Interviewer: A tryptophan stands out among the strands at this site. The target is a DUF4873 domain-containing protein from an Acidimicrobiia bacterium, and the binder is a nanobody.

Target: MSYQGYVRVIGEGGNILDVVEASLGAIDHPGHRWGGTMIVWSGGALDGKTMMVDLEVPGSFRAPALILPGPVSGKQRQVSVLGSGDSPFGS

Starting nanobody: QVQLQESGGGLVQAGGSLRLSCAASGNKNALRSAGWYRQAPGKEREFVAAILPDDSTYYADSVKGRFTISRDNAKNTVYLQMNSLKPEDTAVYYCASKSTGYWGQGTQVTVSS

Structure prediction before any mutation:
Amino acid sequence: MSYQGYVRVIGEGGNILDVVEASLGAIDHPGHRWGGTMIVWSGGALDGKTMMVDLEVPGSFRAPALILPGPVSGKQRQVSVLGSGDSPFGS
Amino acid sequence: QVQLQESGGGLVQAGGSLRLSCAASGNKNALRSAGWYRQAPGKEREFVAAILPDDSTYYADSVKGRFTISRDNAKNTVYLQMNSLKPEDTAVYYCASKSTGYWGQGTQVTVSS
């Protein structure tokens, strides 16, 4: 199961931090059943930070995830996503 | 190569309105996914609004109901209508092409009490 599209990134306190393109699916990682990548803006709130967020896939529940900095490529940066609990796509 | 030009900033009294514009050049599709961000002195740049290719719009909670993002594809331009302005809206406002990752240079909005 996989999801390609936009997600809302929700911060502590329930506010929207950004709306970004994500590639999510099942992963083989200790403690995490789903994850993937997001494309973020250089200089934005998500750039260069390891942090816990909630991700909202359209039409689904908000799911907790750890996001981690990835390599810089031009104006956009790739961010790794390690999801917690049930995947919010493909149920 | 994409260039984004913001305009429409200025000084306005609290309760007033401003309309920001962001015109893109160099790529007709640059603003198919676009956003507005702002940065106040001493603070991190924060999300304000986004418009997606299907015309869906999203807003930060602090501006919802007061600000409206819109797009004119014929003019390759995105707008931010800002109503009921408050002193805490004072910031440099940046347009972003979410499709390409380019930012504009920013336009200053100052809201006086």

What meets that tryptophan?

Designer: The target's Trp41, numbering sequentially along each chain, lies against the binder's Tyr37, Lys98 and Trp103. Every structure and outcome here is a model's prediction, plausible but untested by experiment.

Interviewer: The first candidate changes binder Ser33 to Leu in CDR1 and Tyr102 to Gly in CDR3. Ser33 hydrogen-bonds to target Tyr6, and Tyr102 rests on target Lys75. Would that raise or lower predicted binding?

Designer: Lower it, most likely. No reliable pose emerges, so neither substitution can be singled out. The starting design remains the incumbent, our best so far.

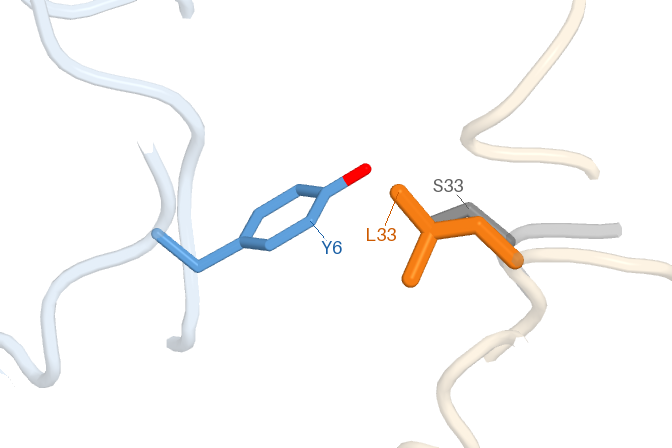
Ser33 to Leu near target Tyr6, with the old side chain gray, the new one orange and target residues blue. Each close-up shows one of several predicted models, with close polar atoms joined by dashes; the text goes by what most predictions agree on, which may be fewer bonds.

Interviewer: CDR3's Ser99 only grazes target Gln76. Is Ser99 to Gly worth keeping?

Designer: Not especially; predicted binding barely changes. Glycine grazes Gln76 too, suggesting the serine side chain contributes little. Binder Ala50 gains packing on target Val19, while binder Trp103 loses a hydrogen bond to target Ser42's backbone.

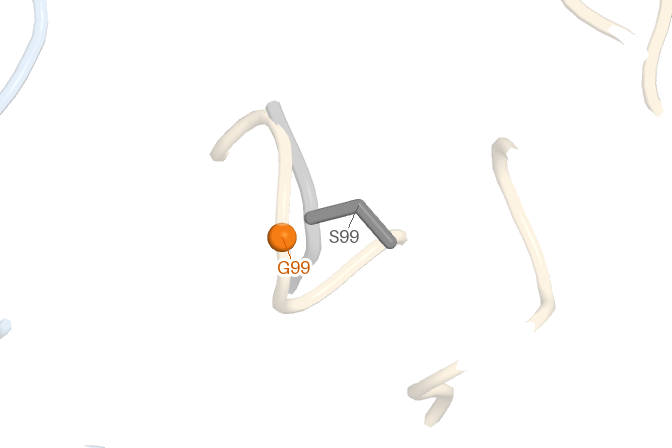
Ser99 to Gly, with no target residue close enough to draw.

Interviewer: Take Leu52 to Val, Ser99 to Phe and Gly101 to Ala. Leu52, in CDR2, packs against target Tyr6 and Val19; Ser99 and CDR3's Gly101 skim target Gln76, the glycine also Trp41 and Lys75. Is this expected to bind more tightly?

Designer: No, less tightly, by prediction, and its placement is uncertain. Shortening Leu52 could cost packing, or the larger CDR3 residues could crowd the loop.

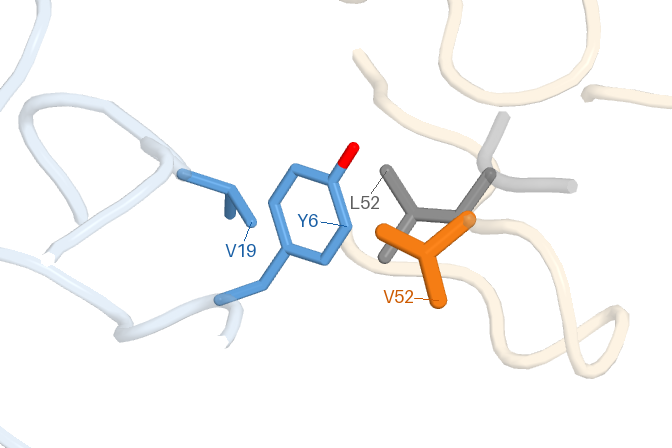
Leu52 to Val beside target Tyr6 and Val19.

Interviewer: What happens with Ser33 to Leu, Leu52 to Phe and Lys98 to Ile? The first two touch target Tyr6. Lys98, in CDR3, forms a salt bridge with target Asp18, hydrogen-bonds to Val19's backbone and leans on Trp41.

Designer: Predicted binding gets much weaker, with no dependable pose. Isoleucine cannot replace lysine's charge or side-chain hydrogen bonding, a plausible cause, though the other substitutions may contribute.

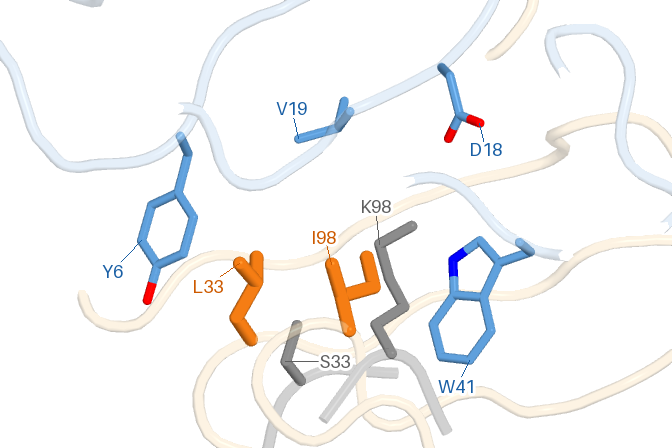
Lys98 to Ile and Ser33 to Leu, with target Tyr6, Asp18, Val19 and Trp41.

Interviewer: Can Lys98 to Asn, Ser99 to Met and Gly101 to Leu be considered beneficial? They replace Asp18's partner and two residues that brush target Gln76.

Designer: No, they are predicted to be severely detrimental, and the model cannot settle on a complex. Asparagine is polar but short and uncharged, so the missing salt bridge is again a suspect, alongside the added bulk.

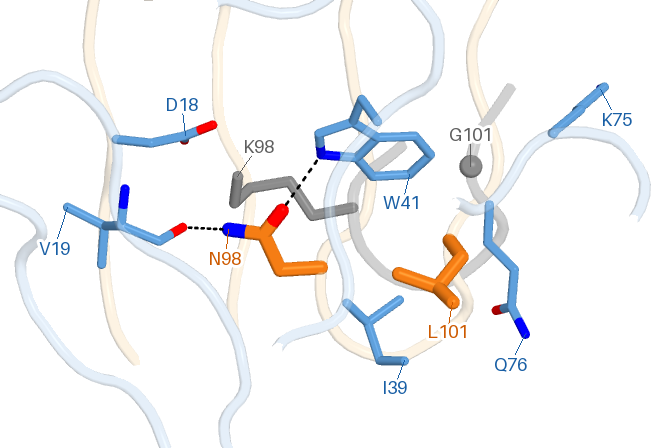
Lys98 to Asn and Gly101 to Leu near target Asp18, Val19, Trp41 and Gln76.

Interviewer: Is Ser33 to Phe with Thr100 to His an upgrade? Ser33 has its bond to target Tyr6, and CDR3's Thr100 hardly reaches target Gln76.

Designer: Yes, a predicted upgrade, and the new incumbent. Phe33 packs on target Tyr6, Val19 and Val20, while His100 makes no stable contact. Binder Pro53 now meets Tyr6 and Trp103 meets target Lys75, though Leu52 leaves Val19 and Trp103 loses its Ser42 bond. A broad ring covering hydrophobic surface probably explains the gain, but neither substitution is tested alone.

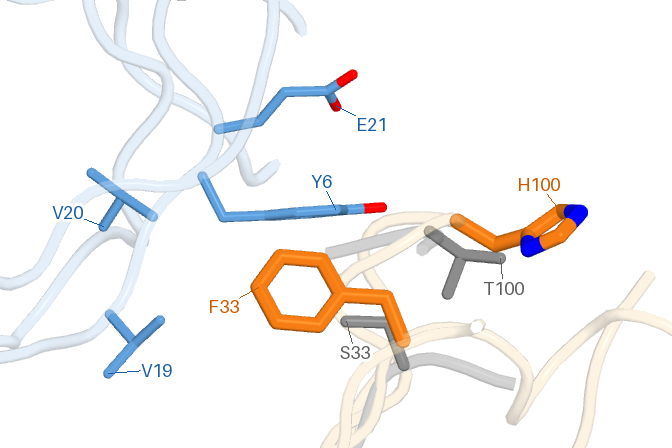
Ser33 to Phe and Thr100 to His, with target Tyr6, Val19, Val20 and Glu21.

Interviewer: Would Tyr59 to Ile, His100 to Trp and Gly101 to Ser raise or lower predicted binding? CDR2's Tyr59 grazes target Ile16, His100 has no steady partner, and Gly101 skims target Trp41, Lys75 and Gln76.

Designer: Lower it sharply, most likely. No credible pose appears. The modest contacts at stake don't explain that; a disturbed CDR3 shape might.

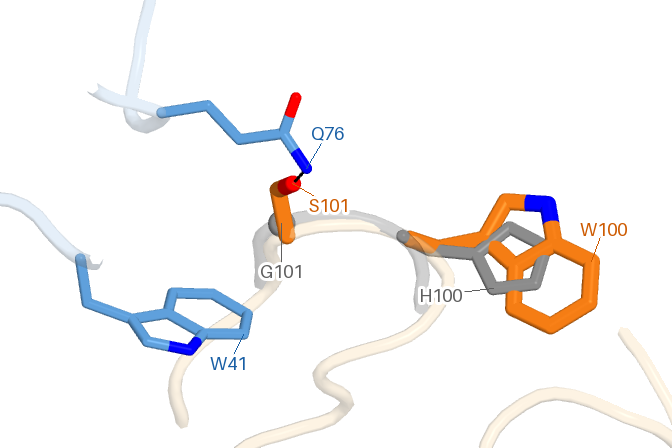
Gly101 to Ser and His100 to Trp near target Trp41 and Gln76.

Interviewer: In CDR2, Leu52 and Pro53 sit against target Tyr6, and Tyr59 brushes target Ile16. Are Leu52 to Glu, Pro53 to Ile and Tyr59 to Thr worth keeping?

Designer: No, predicted binding declines. Glu52 still meets Tyr6 and Thr59 brushes Ile16, but Ile53 loses steady contact. Binder Phe33 also leaves target Val20, and Trp103 leaves Lys75. Looser packing may be responsible.

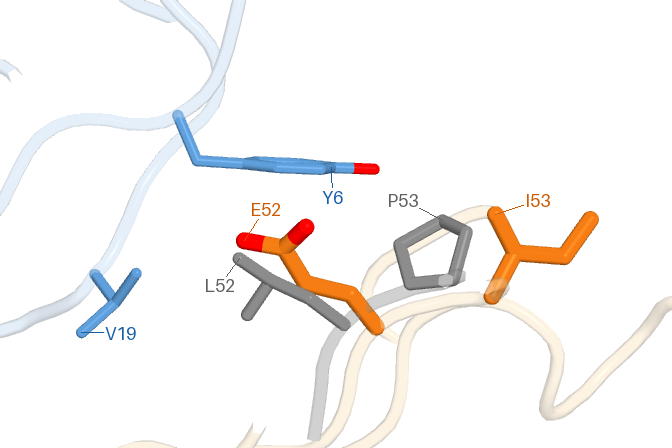
Leu52 to Glu and Pro53 to Ile near target Tyr6 and Val19.

Interviewer: Is the candidate with Pro53 to Arg alone, replacing the ring against target Tyr6, predicted to bind more tightly?

Designer: No, about as tightly, in the model. Arginine hydrogen-bonds to Tyr6 and forms a salt bridge with target Glu21. The costs of desolvating and ordering a long side chain may cancel those gains. Proline stays.

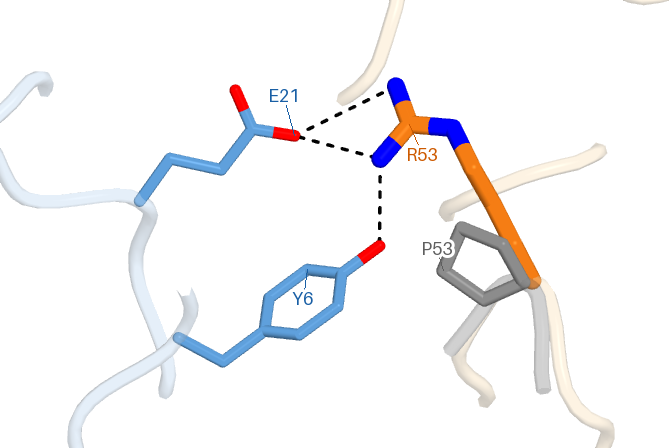
Pro53 to Arg with target Tyr6 and Glu21.

Interviewer: What happens with Pro53 to Val, Lys98 to Trp and Gly101 to Phe? The old residues meet target Tyr6, pair with Asp18 and graze Trp41, respectively.

Designer: Computed binding gets far weaker, without a trustworthy pose. Lost charge pairing and large rings crowding Trp41 are both plausible causes.

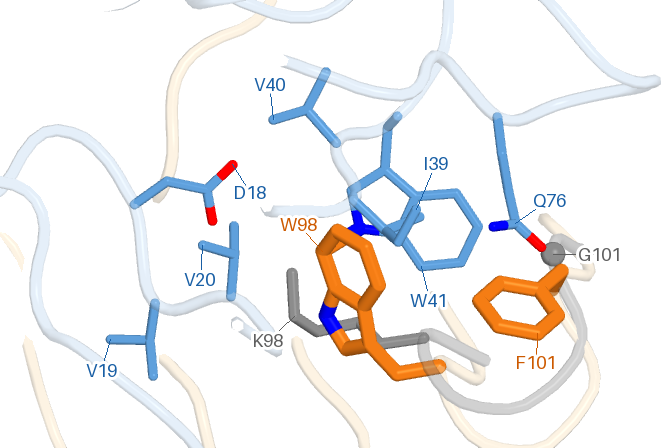
Lys98 to Trp and Gly101 to Phe near target Asp18, Val19, Trp41 and Gln76.

Interviewer: Are Pro53 to Thr, Tyr58 to Met and Gly101 to Met beneficial? Pro53 contacts target Tyr6, CDR2's Tyr58 lies on target Arg8 and Val19, and Gly101 skims Trp41.

Designer: No, detrimental, the model suggests. Thr53 scarcely reaches Tyr6, Met58 keeps both partners, and Met101 packs on target Ile39, Trp41 and Gln76. Any benefit from that packing seems outweighed, though the cause is unclear.

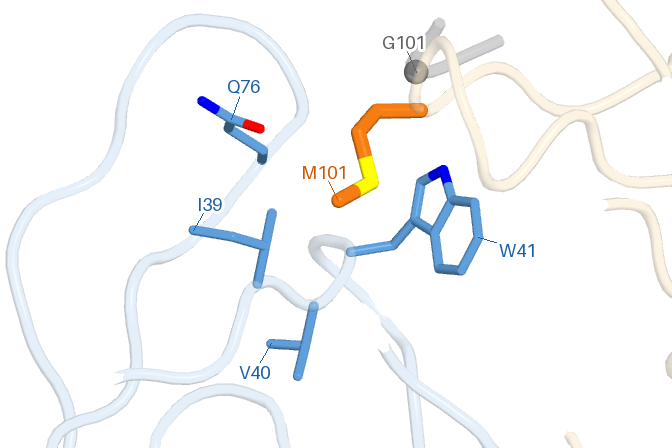
Gly101 to Met among target Ile39, Val40, Trp41 and Gln76.

Interviewer: Tyr59 has only that faint contact with target Ile16. Is Tyr59 to Asn an upgrade?

Designer: More of a sidegrade, by prediction, so the incumbent stands. Asparagine touches Ile16 just as lightly, suggesting a peripheral position.

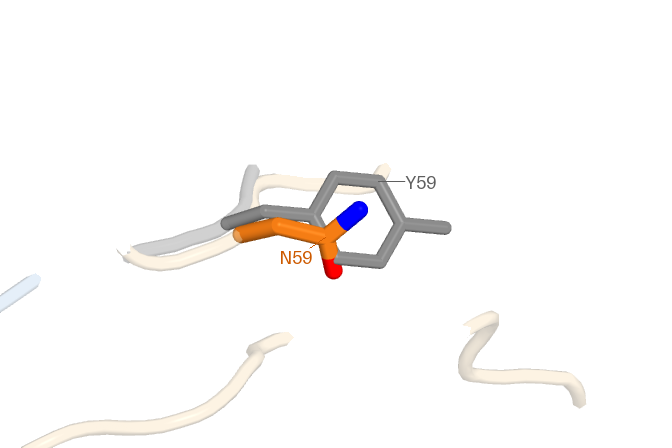
Tyr59 to Asn, with no target residue near enough to show.

Interviewer: Would Gly101 to Val alone, where glycine skims target Trp41, Lys75 and Gln76, raise or lower modelled binding?

Designer: Lower it, most likely, even though valine packs on Trp41. The loop may need glycine's backbone freedom or its small size.

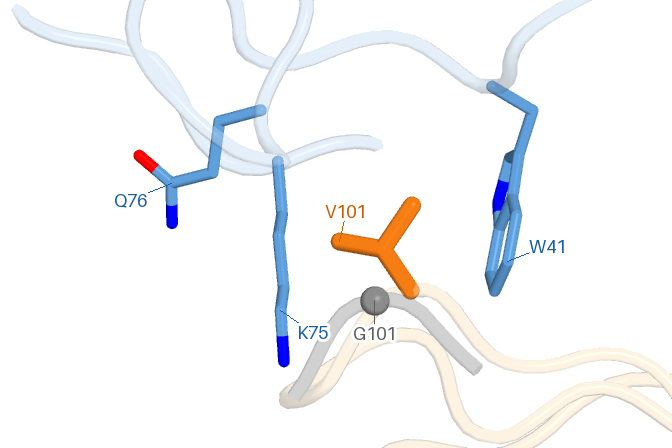
Gly101 to Val beside target Trp41, Lys75 and Gln76.

Interviewer: Are Tyr58 to Phe, Ser97 to Gln and Tyr102 to His worth keeping? Tyr58 covers target Arg8 and Val19. CDR3's Ser97 and Tyr102 graze target Trp41, the tyrosine now only brushing Lys75.

Designer: No, modelled binding declines. Phe58 keeps its partners, Gln97 and His102 graze Trp41, and binder Phe33 slips off target Val20. Those small shifts don't identify a cause.

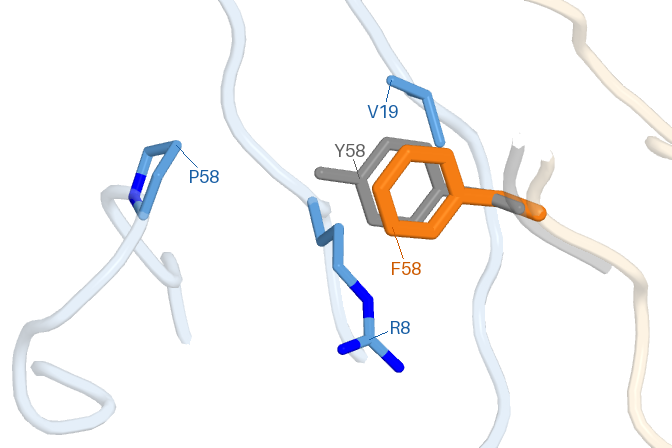
Tyr58 to Phe with target Arg8, Val19 and Pro58.

Interviewer: Is the candidate with Gly101 to Ser alone, at that light contact with target Trp41, Lys75 and Gln76, expected to bind more tightly?

Designer: No, less tightly in the prediction, despite serine packing on Gln76 and hydrogen-bonding to it. Both polar and hydrophobic replacements fall short, which suggests that having a side chain here is itself costly.

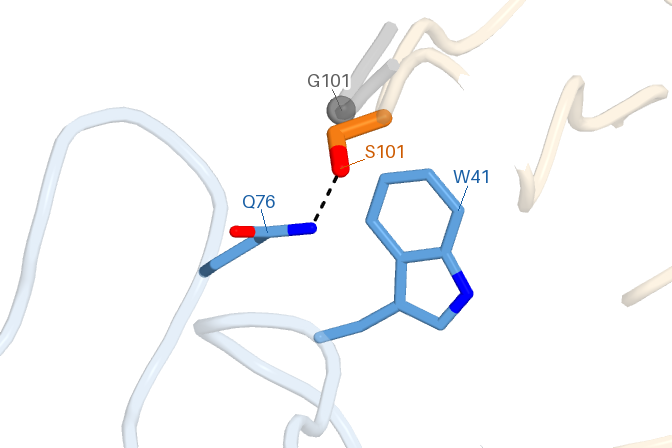
Gly101 to Ser beside target Trp41 and Gln76.

Interviewer: What happens with Tyr58 to His, replacing the ring on target Arg8 and Val19?

Designer: Predicted binding improves, making this the incumbent. Histidine keeps both contacts, while binder Trp103 leaves target Lys75. The contacts don't explain the gain; a smaller polar ring may simply fit better beside Arg8.

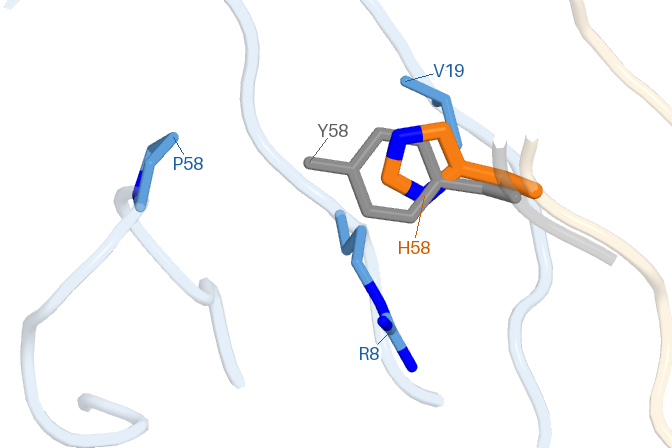
Tyr58 to His with target Arg8, Val19 and Pro58.

Interviewer: Are Pro53 to Arg, Tyr59 to Val and Tyr102 to Ser beneficial together? Pro53 rests on target Tyr6, Tyr59 grazes Ile16, and Tyr102 now has no steady contact.

Designer: Yes, they are predicted to help, and all carry forward. Arg53 bonds to target Tyr6 and Glu21, Val59 grazes Ile16, and Ser102 brushes Trp41. Binder Tyr37 gains a hydrogen bond to Trp41, and Gly101's backbone gains one to target Gln76, while binder Glu44 loses its salt bridge with target Lys49. Arg53 alone was neutral earlier, so the gain may depend on its companions, perhaps by letting CDR3 settle.

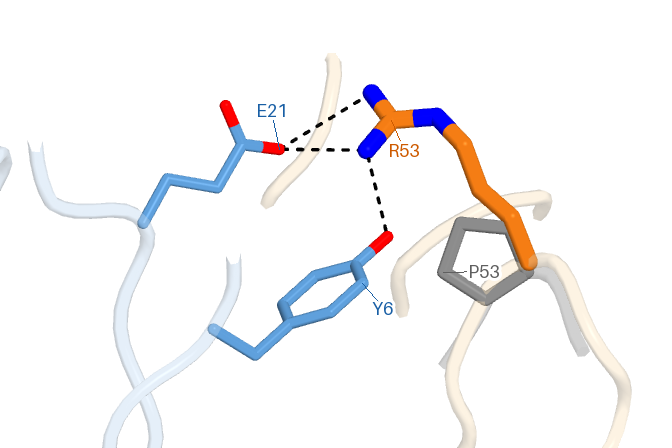
Pro53 to Arg alongside target Tyr6 and Glu21.

Interviewer: Which design comes out best overall?

Designer: That one, with Phe33, Arg53, His58, Val59, His100 and Ser102. It is predicted to bind far better than the start, with a confidently modelled interface.

Final nanobody: QVQLQESGGGLVQAGGSLRLSCAASGNKNALRFAGWYRQAPGKEREFVAAILRDDSTHVADSVKGRFTISRDNAKNTVYLQMNSLKPEDTAVYYCASKSHGSWGQGTQVTVSS

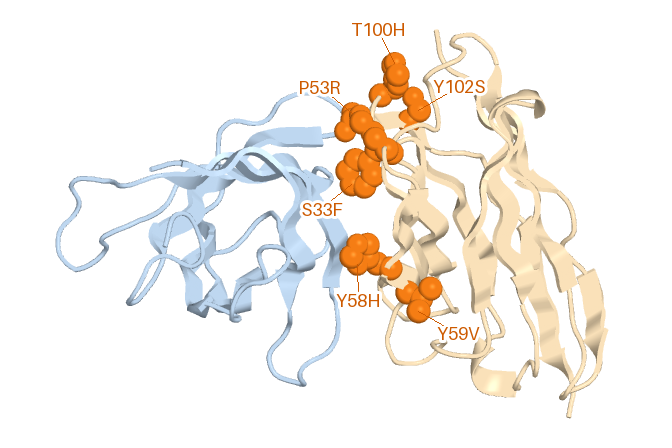
The final complex, with the target pale blue, the binder pale orange and side chains differing from the start as orange spheres.

Interviewer: So what does this target want from a binder?

Designer: The predictions favor an aromatic framework over its strands: binder Phe47 across target Ile16 to Val19, Tyr37 bonding to Asp18 and Trp41, and Trp103 against Trp41, although none of these is varied here. They favor Lys98's long, positive side chain at Asp18; every candidate replacing it fares far worse, always alongside other substitutions.

Around target Tyr6, they favor an aromatic ring at binder position 33 with Leu52 nearby, and accommodate Arg53 reaching Glu21. Histidine suits binder position 58, over target Arg8 and Val19, while positions 59 and 99 appear more forgiving. They argue against removing the charge at 98 or adding a side chain at Gly101, even one that makes new contacts.